# Reshaping a nanobody against the methylase UbiE

The surface this nanobody covered was a patch of neighbouring loops and a short stretch of strand, where proline and glycine lay beside charged side chains. It belonged to the ubiquinone/menaquinone biosynthesis C-methylase UbiE from Thermomonosporaceae. Every structure and binding effect described here was predicted by computation, and none was measured.

Target sequence: MTAKATYTHGHHESVLSAHQWRTVENSAAYLIEHLRPGLSVLDVGCGPGTITAGFAGRVAPGRVVAADSAEAVLEEARRNTASLDNVEVAVADVHALDFADGAFDIVHAHQVLQHIGDPVHALREMRRVTRPGGLVAVREADFGTMIWYPEPPGMDAWLPVYYRVARGNGGEPDAGRRLVSWARAAGFTDVTASASAWCYATPEEREWWSESWGGRLIRSSVADHAVAGGHATREELQRIYEAWKEWAAAEDGWYSVTHGEIIARV

Starting nanobody: QVQLQESGGGLVQAGGSLRLSCVASGRISDDDFMVWFRQAPGKERKFVAAIKRTKTYYAESVKGRFTISRDNAKNTVHLQMNSLKPEDTAVYYCHSYKLSSAVDYWGKGTQVTVSS

Residues were numbered sequentially along each chain, without an antibody numbering scheme. In each round, a script made replacements in the best binder so far, which we call the reference.

## 1. A50D and K55T

We began in CDR2, where the binder's Ala50 rested against target Pro61 and its Lys55 formed a salt bridge with target Asp85. It would seem from the prediction that A50D with K55T left affinity much lower, so the starting design remained the reference.

No reliable pose emerged. Putting a carboxylate beside a proline ring and removing a salt bridge could each have been costly.

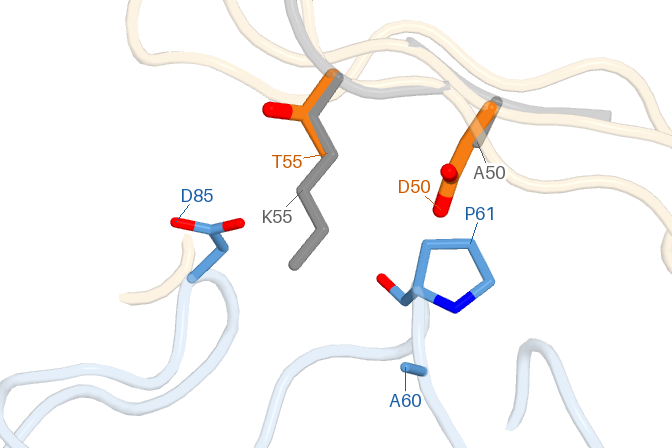
A50D and K55T, laid onto the earlier pose near target Ala60, Pro61 and Asp85, with old side chains gray, new ones orange and target residues blue. Each close-up shows one of several predicted models, with close polar atoms joined by dashes; the discussion ignores those that don't recur across predictions.

## 2. S100R

Next came Ser100 in CDR3, which only grazed target Glu88. Variant S100R behaved as an improved binder in the model and became the reference.

Arginine also only grazed Glu88, so the contacts did not explain the gain. Longer-range attraction between opposite charges was one possibility.

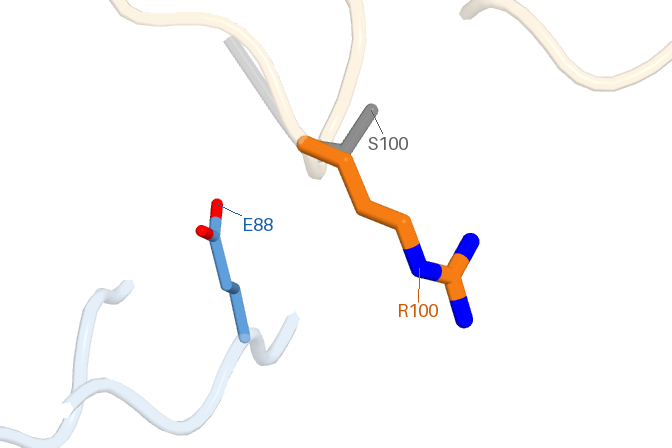
S100R beside target Glu88.

## 3. F33M and S101H

The binder's Phe33, in CDR1, lay against target Pro61, Asp85 and Asn86, while the backbone of its Ser101, in CDR3, hydrogen-bonded to target Arg63. F33M with S101H left the nanobody a much stronger predicted binder, and both were carried forward.

Met33 kept the Pro61 contact, and His101 just brushed target Glu88. Elsewhere, the binder's Tyr97 gained packing against target Gly62, and its Leu99 against Glu88. Perhaps CDR3 had settled more snugly, but we could not credit either replacement alone.

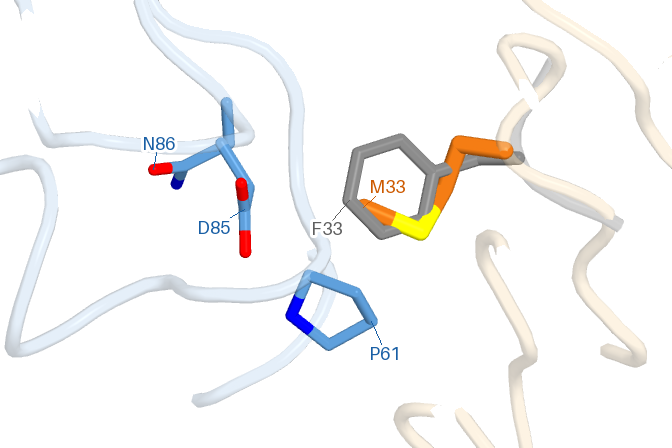
F33M near target Pro61, Asp85 and Asn86.

## 4. Y97L and L99P

In CDR3, Tyr97 hydrogen-bonded to the backbone of target Pro61 and lay against Gly62 and Arg63, while the binder's Leu99 covered target Asn86, Val87 and Glu88. The sequence containing Y97L and L99P was predicted to bind far more loosely, and we kept the reference.

The model could not place this variant with confidence. Leucine lacks tyrosine's hydroxyl, and proline may have bent the loop away from the target's strand.

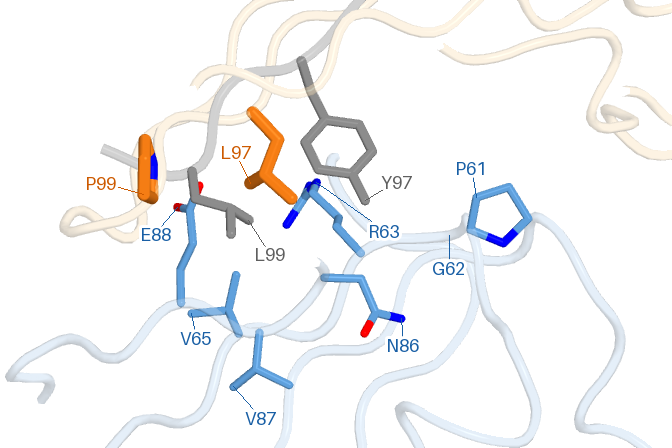
Y97L and L99P near target Pro61 to Arg63 and Asn86 to Glu88.

## 5. Y97H

Here Tyr97 changed alone, at its seat against target Pro61, Gly62 and Arg63. With Y97H, the modelled association seemed to deteriorate sharply, and the reference stood.

Histidine preserved the hydrogen bond to Pro61 and the packing against Arg63, but lost Gly62. We inferred that a hydrogen bond was not enough, and that tyrosine's larger ring and longer reach mattered.

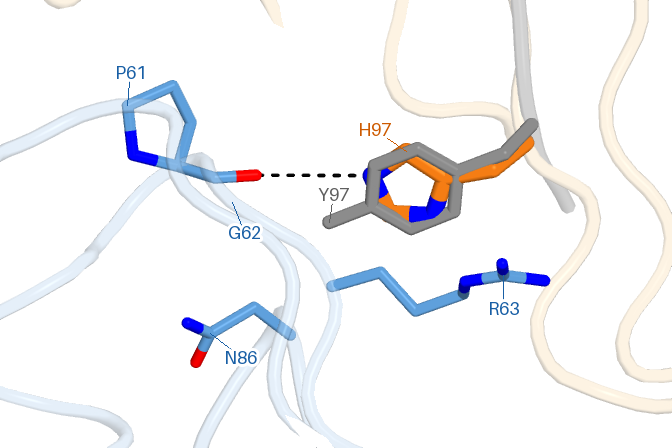
Y97H near target Pro61, Gly62, Arg63 and Asn86.

## 6. M33T and A102L

The binder's Met33 leaned on target Pro61, and Ala102 in CDR3 made only glancing contact with target Arg63. For this binder, M33T with A102L greatly hindered predicted binding, so neither was kept.

There was no dependable pose to inspect. Threonine may have been too short to reach the proline, or leucine too bulky for its place.

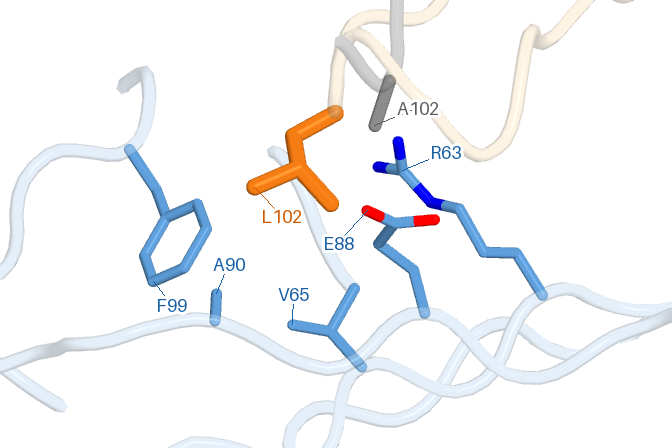
A102L near target Arg63, Glu88 and Phe99.

## 7. A102S and D104Y

Ala102 and Asp104, both in CDR3, sat at the fringe of target Arg63. It would seem that A102S with D104Y left computed affinity higher, and this variant became the reference.

Ser102 made a backbone hydrogen bond to target Glu88 and nestled against target Phe99. Tyr104 lay against target Arg63 and Ala103. An aromatic ring can cover an arginine side chain well, and the pair probably helped by widening the interface.

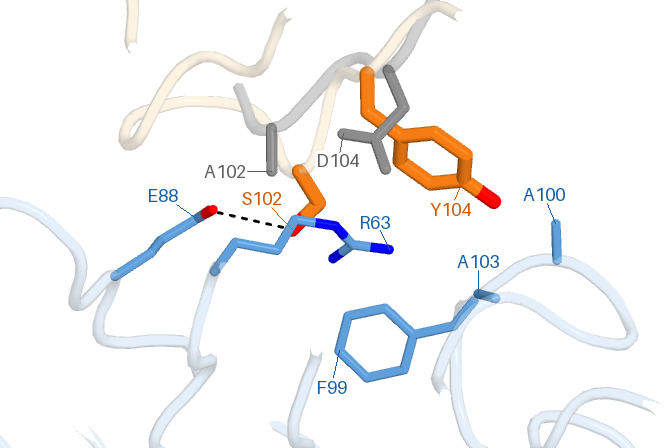
A102S and D104Y near target Arg63, Glu88, Phe99 and Ala103.

## 8. Y97I and S102R

By now the binder's Tyr97 hydrogen-bonded to the backbone of target Gly62 as well as Pro61, and its Ser102 met target Glu88 and Phe99. Variant Y97I with S102R behaved as a severely compromised binder in the prediction and was dropped.

Its placement was uncertain. Isoleucine could not supply those side-chain hydrogen bonds, and arginine may have been crowded or repelled near target Arg63.

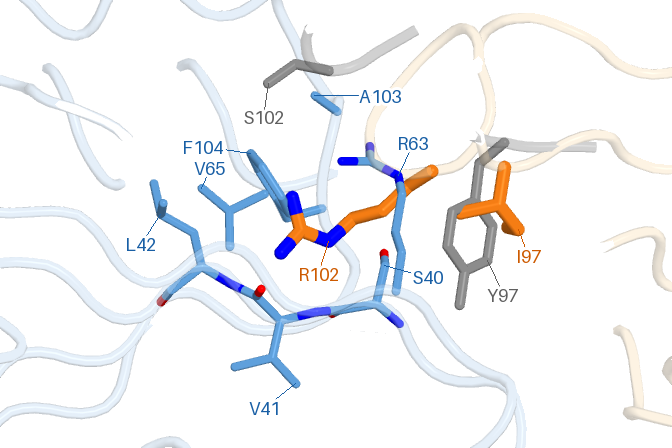
Y97I and S102R, laid onto the earlier pose near target Arg63, Val65 and Ala103.

## 9. L99W and R100S

The binder's Leu99 stretched across target Asn86, Val87 and Glu88, with its neighbour Arg100 skimming Glu88. L99W with R100S left the nanobody a far weaker predicted binder, and the reference was unchanged.

No convincing complex formed in the model. Restoring serine undid an earlier gain, and tryptophan may have overfilled the space along the strand.

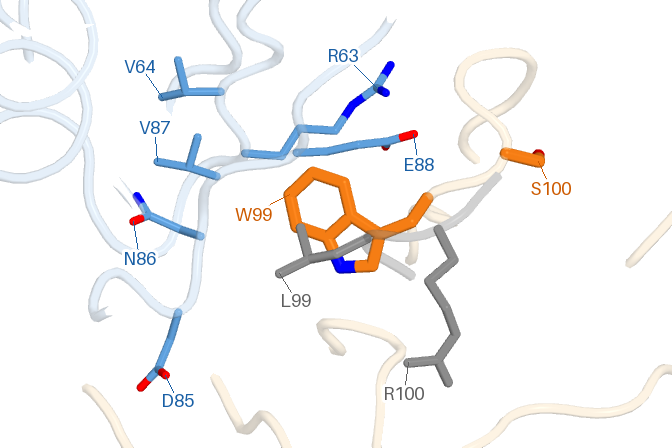
L99W and R100S near target Asp85, Asn86, Val87 and Glu88.

## 10. Y57L and Y104D

Tyr57 in CDR2 rested on target Pro61 and hydrogen-bonded to Asp85, while the binder's Tyr104 covered target Arg63 and Ala103. The sequence containing Y57L and Y104D was computed to bind more loosely and was set aside.

Leu57 touched target Ala60 instead, and Asp104 hardly reached Arg63. The binder's Ser102 lost its contacts, and framework Phe47 left target Gly38. New contacts, from binder Val35 to Pro61 and from the backbone of binder His101 to Arg63, apparently did not compensate.

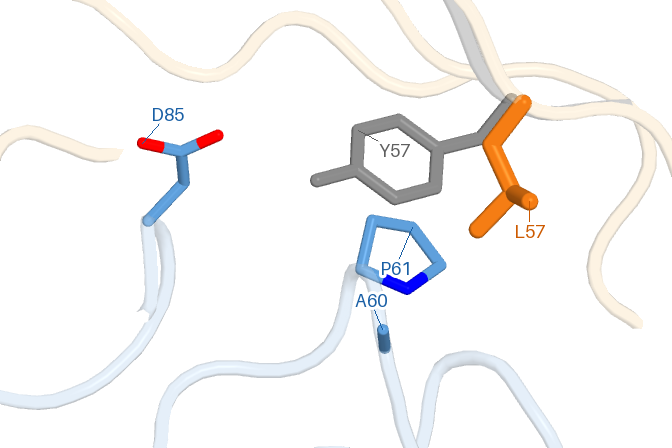
Y57L near target Ala60, Pro61 and Asp85.

## 11. Y104N

This round changed only the binder's Tyr104, which lay over target Arg63 and Ala103. With Y104N, the predicted association seemed to deteriorate, so tyrosine stayed.

Asparagine scarcely met Arg63. The binder's Ser102 again lost target Glu88 and Phe99, and its Lys52 stopped packing against target Asp85. This suggested that the ring both made contacts and steadied its neighbours.

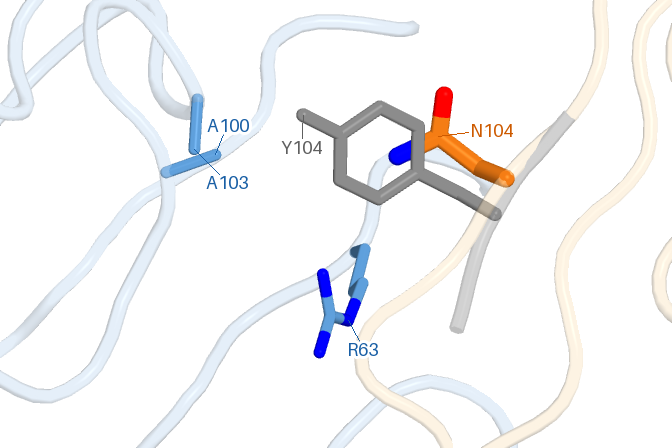
Y104N near target Arg63, Ala100 and Ala103.

## 12. Y97A and R100Q

The binder's Tyr97 gripped the target loop from Pro61 to Arg63, whereas its Arg100 only brushed target Glu88. For this binder, Y97A with R100Q was expected to hinder binding severely, and the reference held.

No trustworthy pose was found. Given the result with histidine, losing the tyrosine ring was a likely cause, though losing arginine's charge may have contributed.

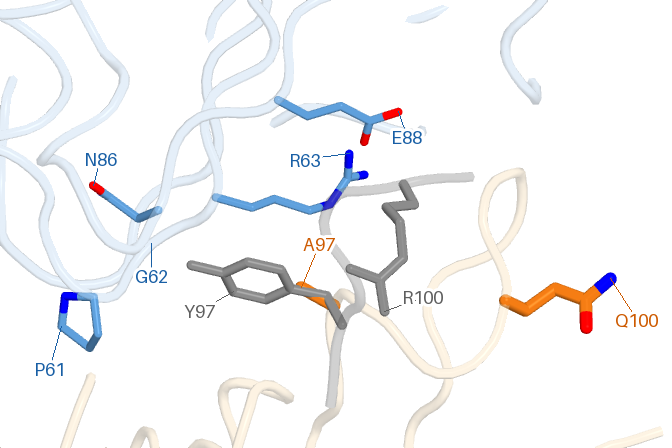
Y97A and R100Q near target Pro61, Gly62, Arg63 and Glu88.

## 13. R100W and Y104A

In CDR3, Arg100 sat at the edge of target Glu88, and Tyr104 leaned on target Arg63 and Ala103. It would seem that R100W with Y104A left modelled affinity far lower, and neither was retained.

Trp100 gained a backbone hydrogen bond to Glu88, but Ala104 made no lasting contact. The new bond presumably could not offset the missing ring and charge.

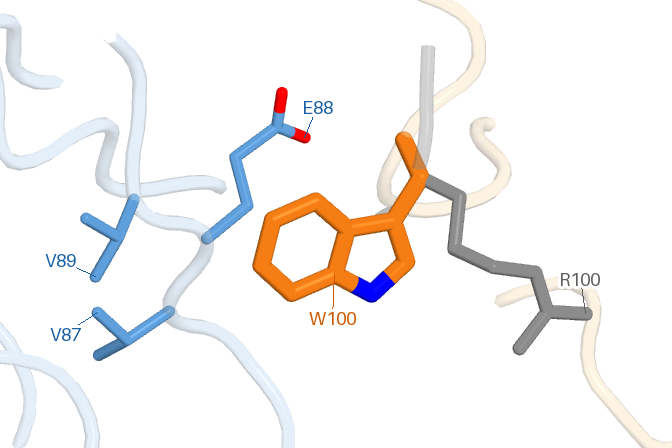
R100W near target Val87, Glu88 and Val89.

## 14. Y57H and S102L

The binder's Tyr57 linked target Pro61 and Asp85, and its Ser102 engaged target Glu88 and Phe99. Variant Y57H with S102L behaved as a badly compromised binder in the model, leaving the reference in place.

The pose was again unresolved. Histidine may have fallen short of Asp85, and leucine may have been too large, as we suspected in round 6.

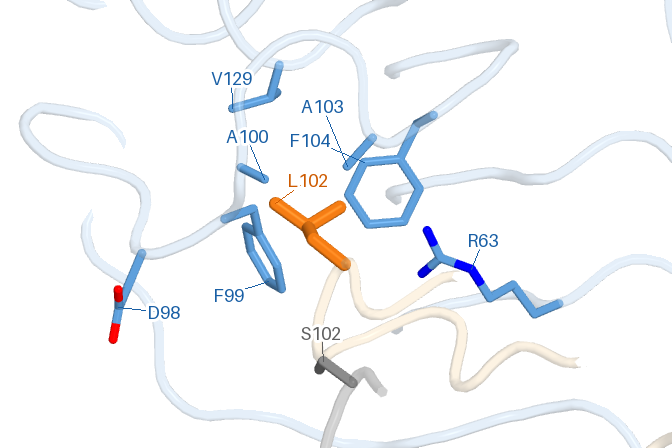
S102L, laid onto the earlier pose near target Arg63, Phe99 and Ala103.

## What this target asked of a binder

The best design came from round 7 and carried F33M, S100R, S101H, A102S and D104Y. It was predicted to bind far better than the start, with a confidently modelled interface.

Final nanobody: QVQLQESGGGLVQAGGSLRLSCVASGRISDDDMMVWFRQAPGKERKFVAAIKRTKTYYAESVKGRFTISRDNAKNTVHLQMNSLKPEDTAVYYCHSYKLRHSVYYWGKGTQVTVSS

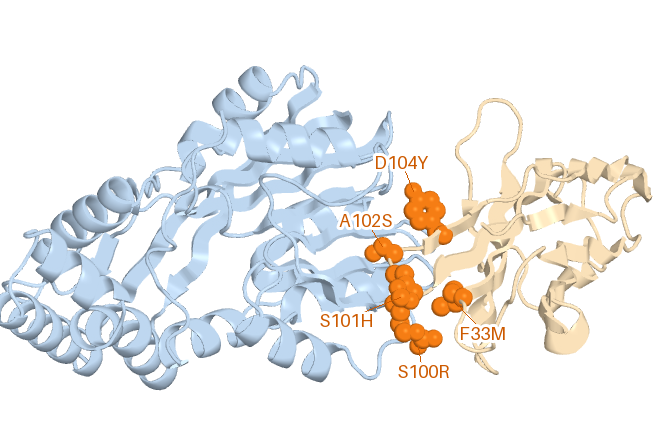
The final complex, with the target pale blue, the binder pale orange and side chains that differ from the start as orange spheres.

The predictions favored largely nonpolar cover for target Pro61, supplied by the binder's Met33, Phe47, Ala50 and Tyr57, with framework Phe37 and Phe47 against target Gly38. Target Asp85 was met by positive charges and hydrogen-bond donors from the binder's Lys52, Lys55 and Tyr57.

In CDR3, the clearest preferences were for tyrosine at 97 and 104, both against target Arg63, and each was supported by a single replacement. Arginine beat serine at 100, for no clear structural reason. Leucine at 99, His101 and a small residue at 102 were also favored, but were tested only in pairs.

The predictions argued against shrinking those tyrosines. More tentatively, they disfavored bulk at binder position 102, proline or tryptophan at 99, an acid at 50, and giving up the polar contacts to target Asp85.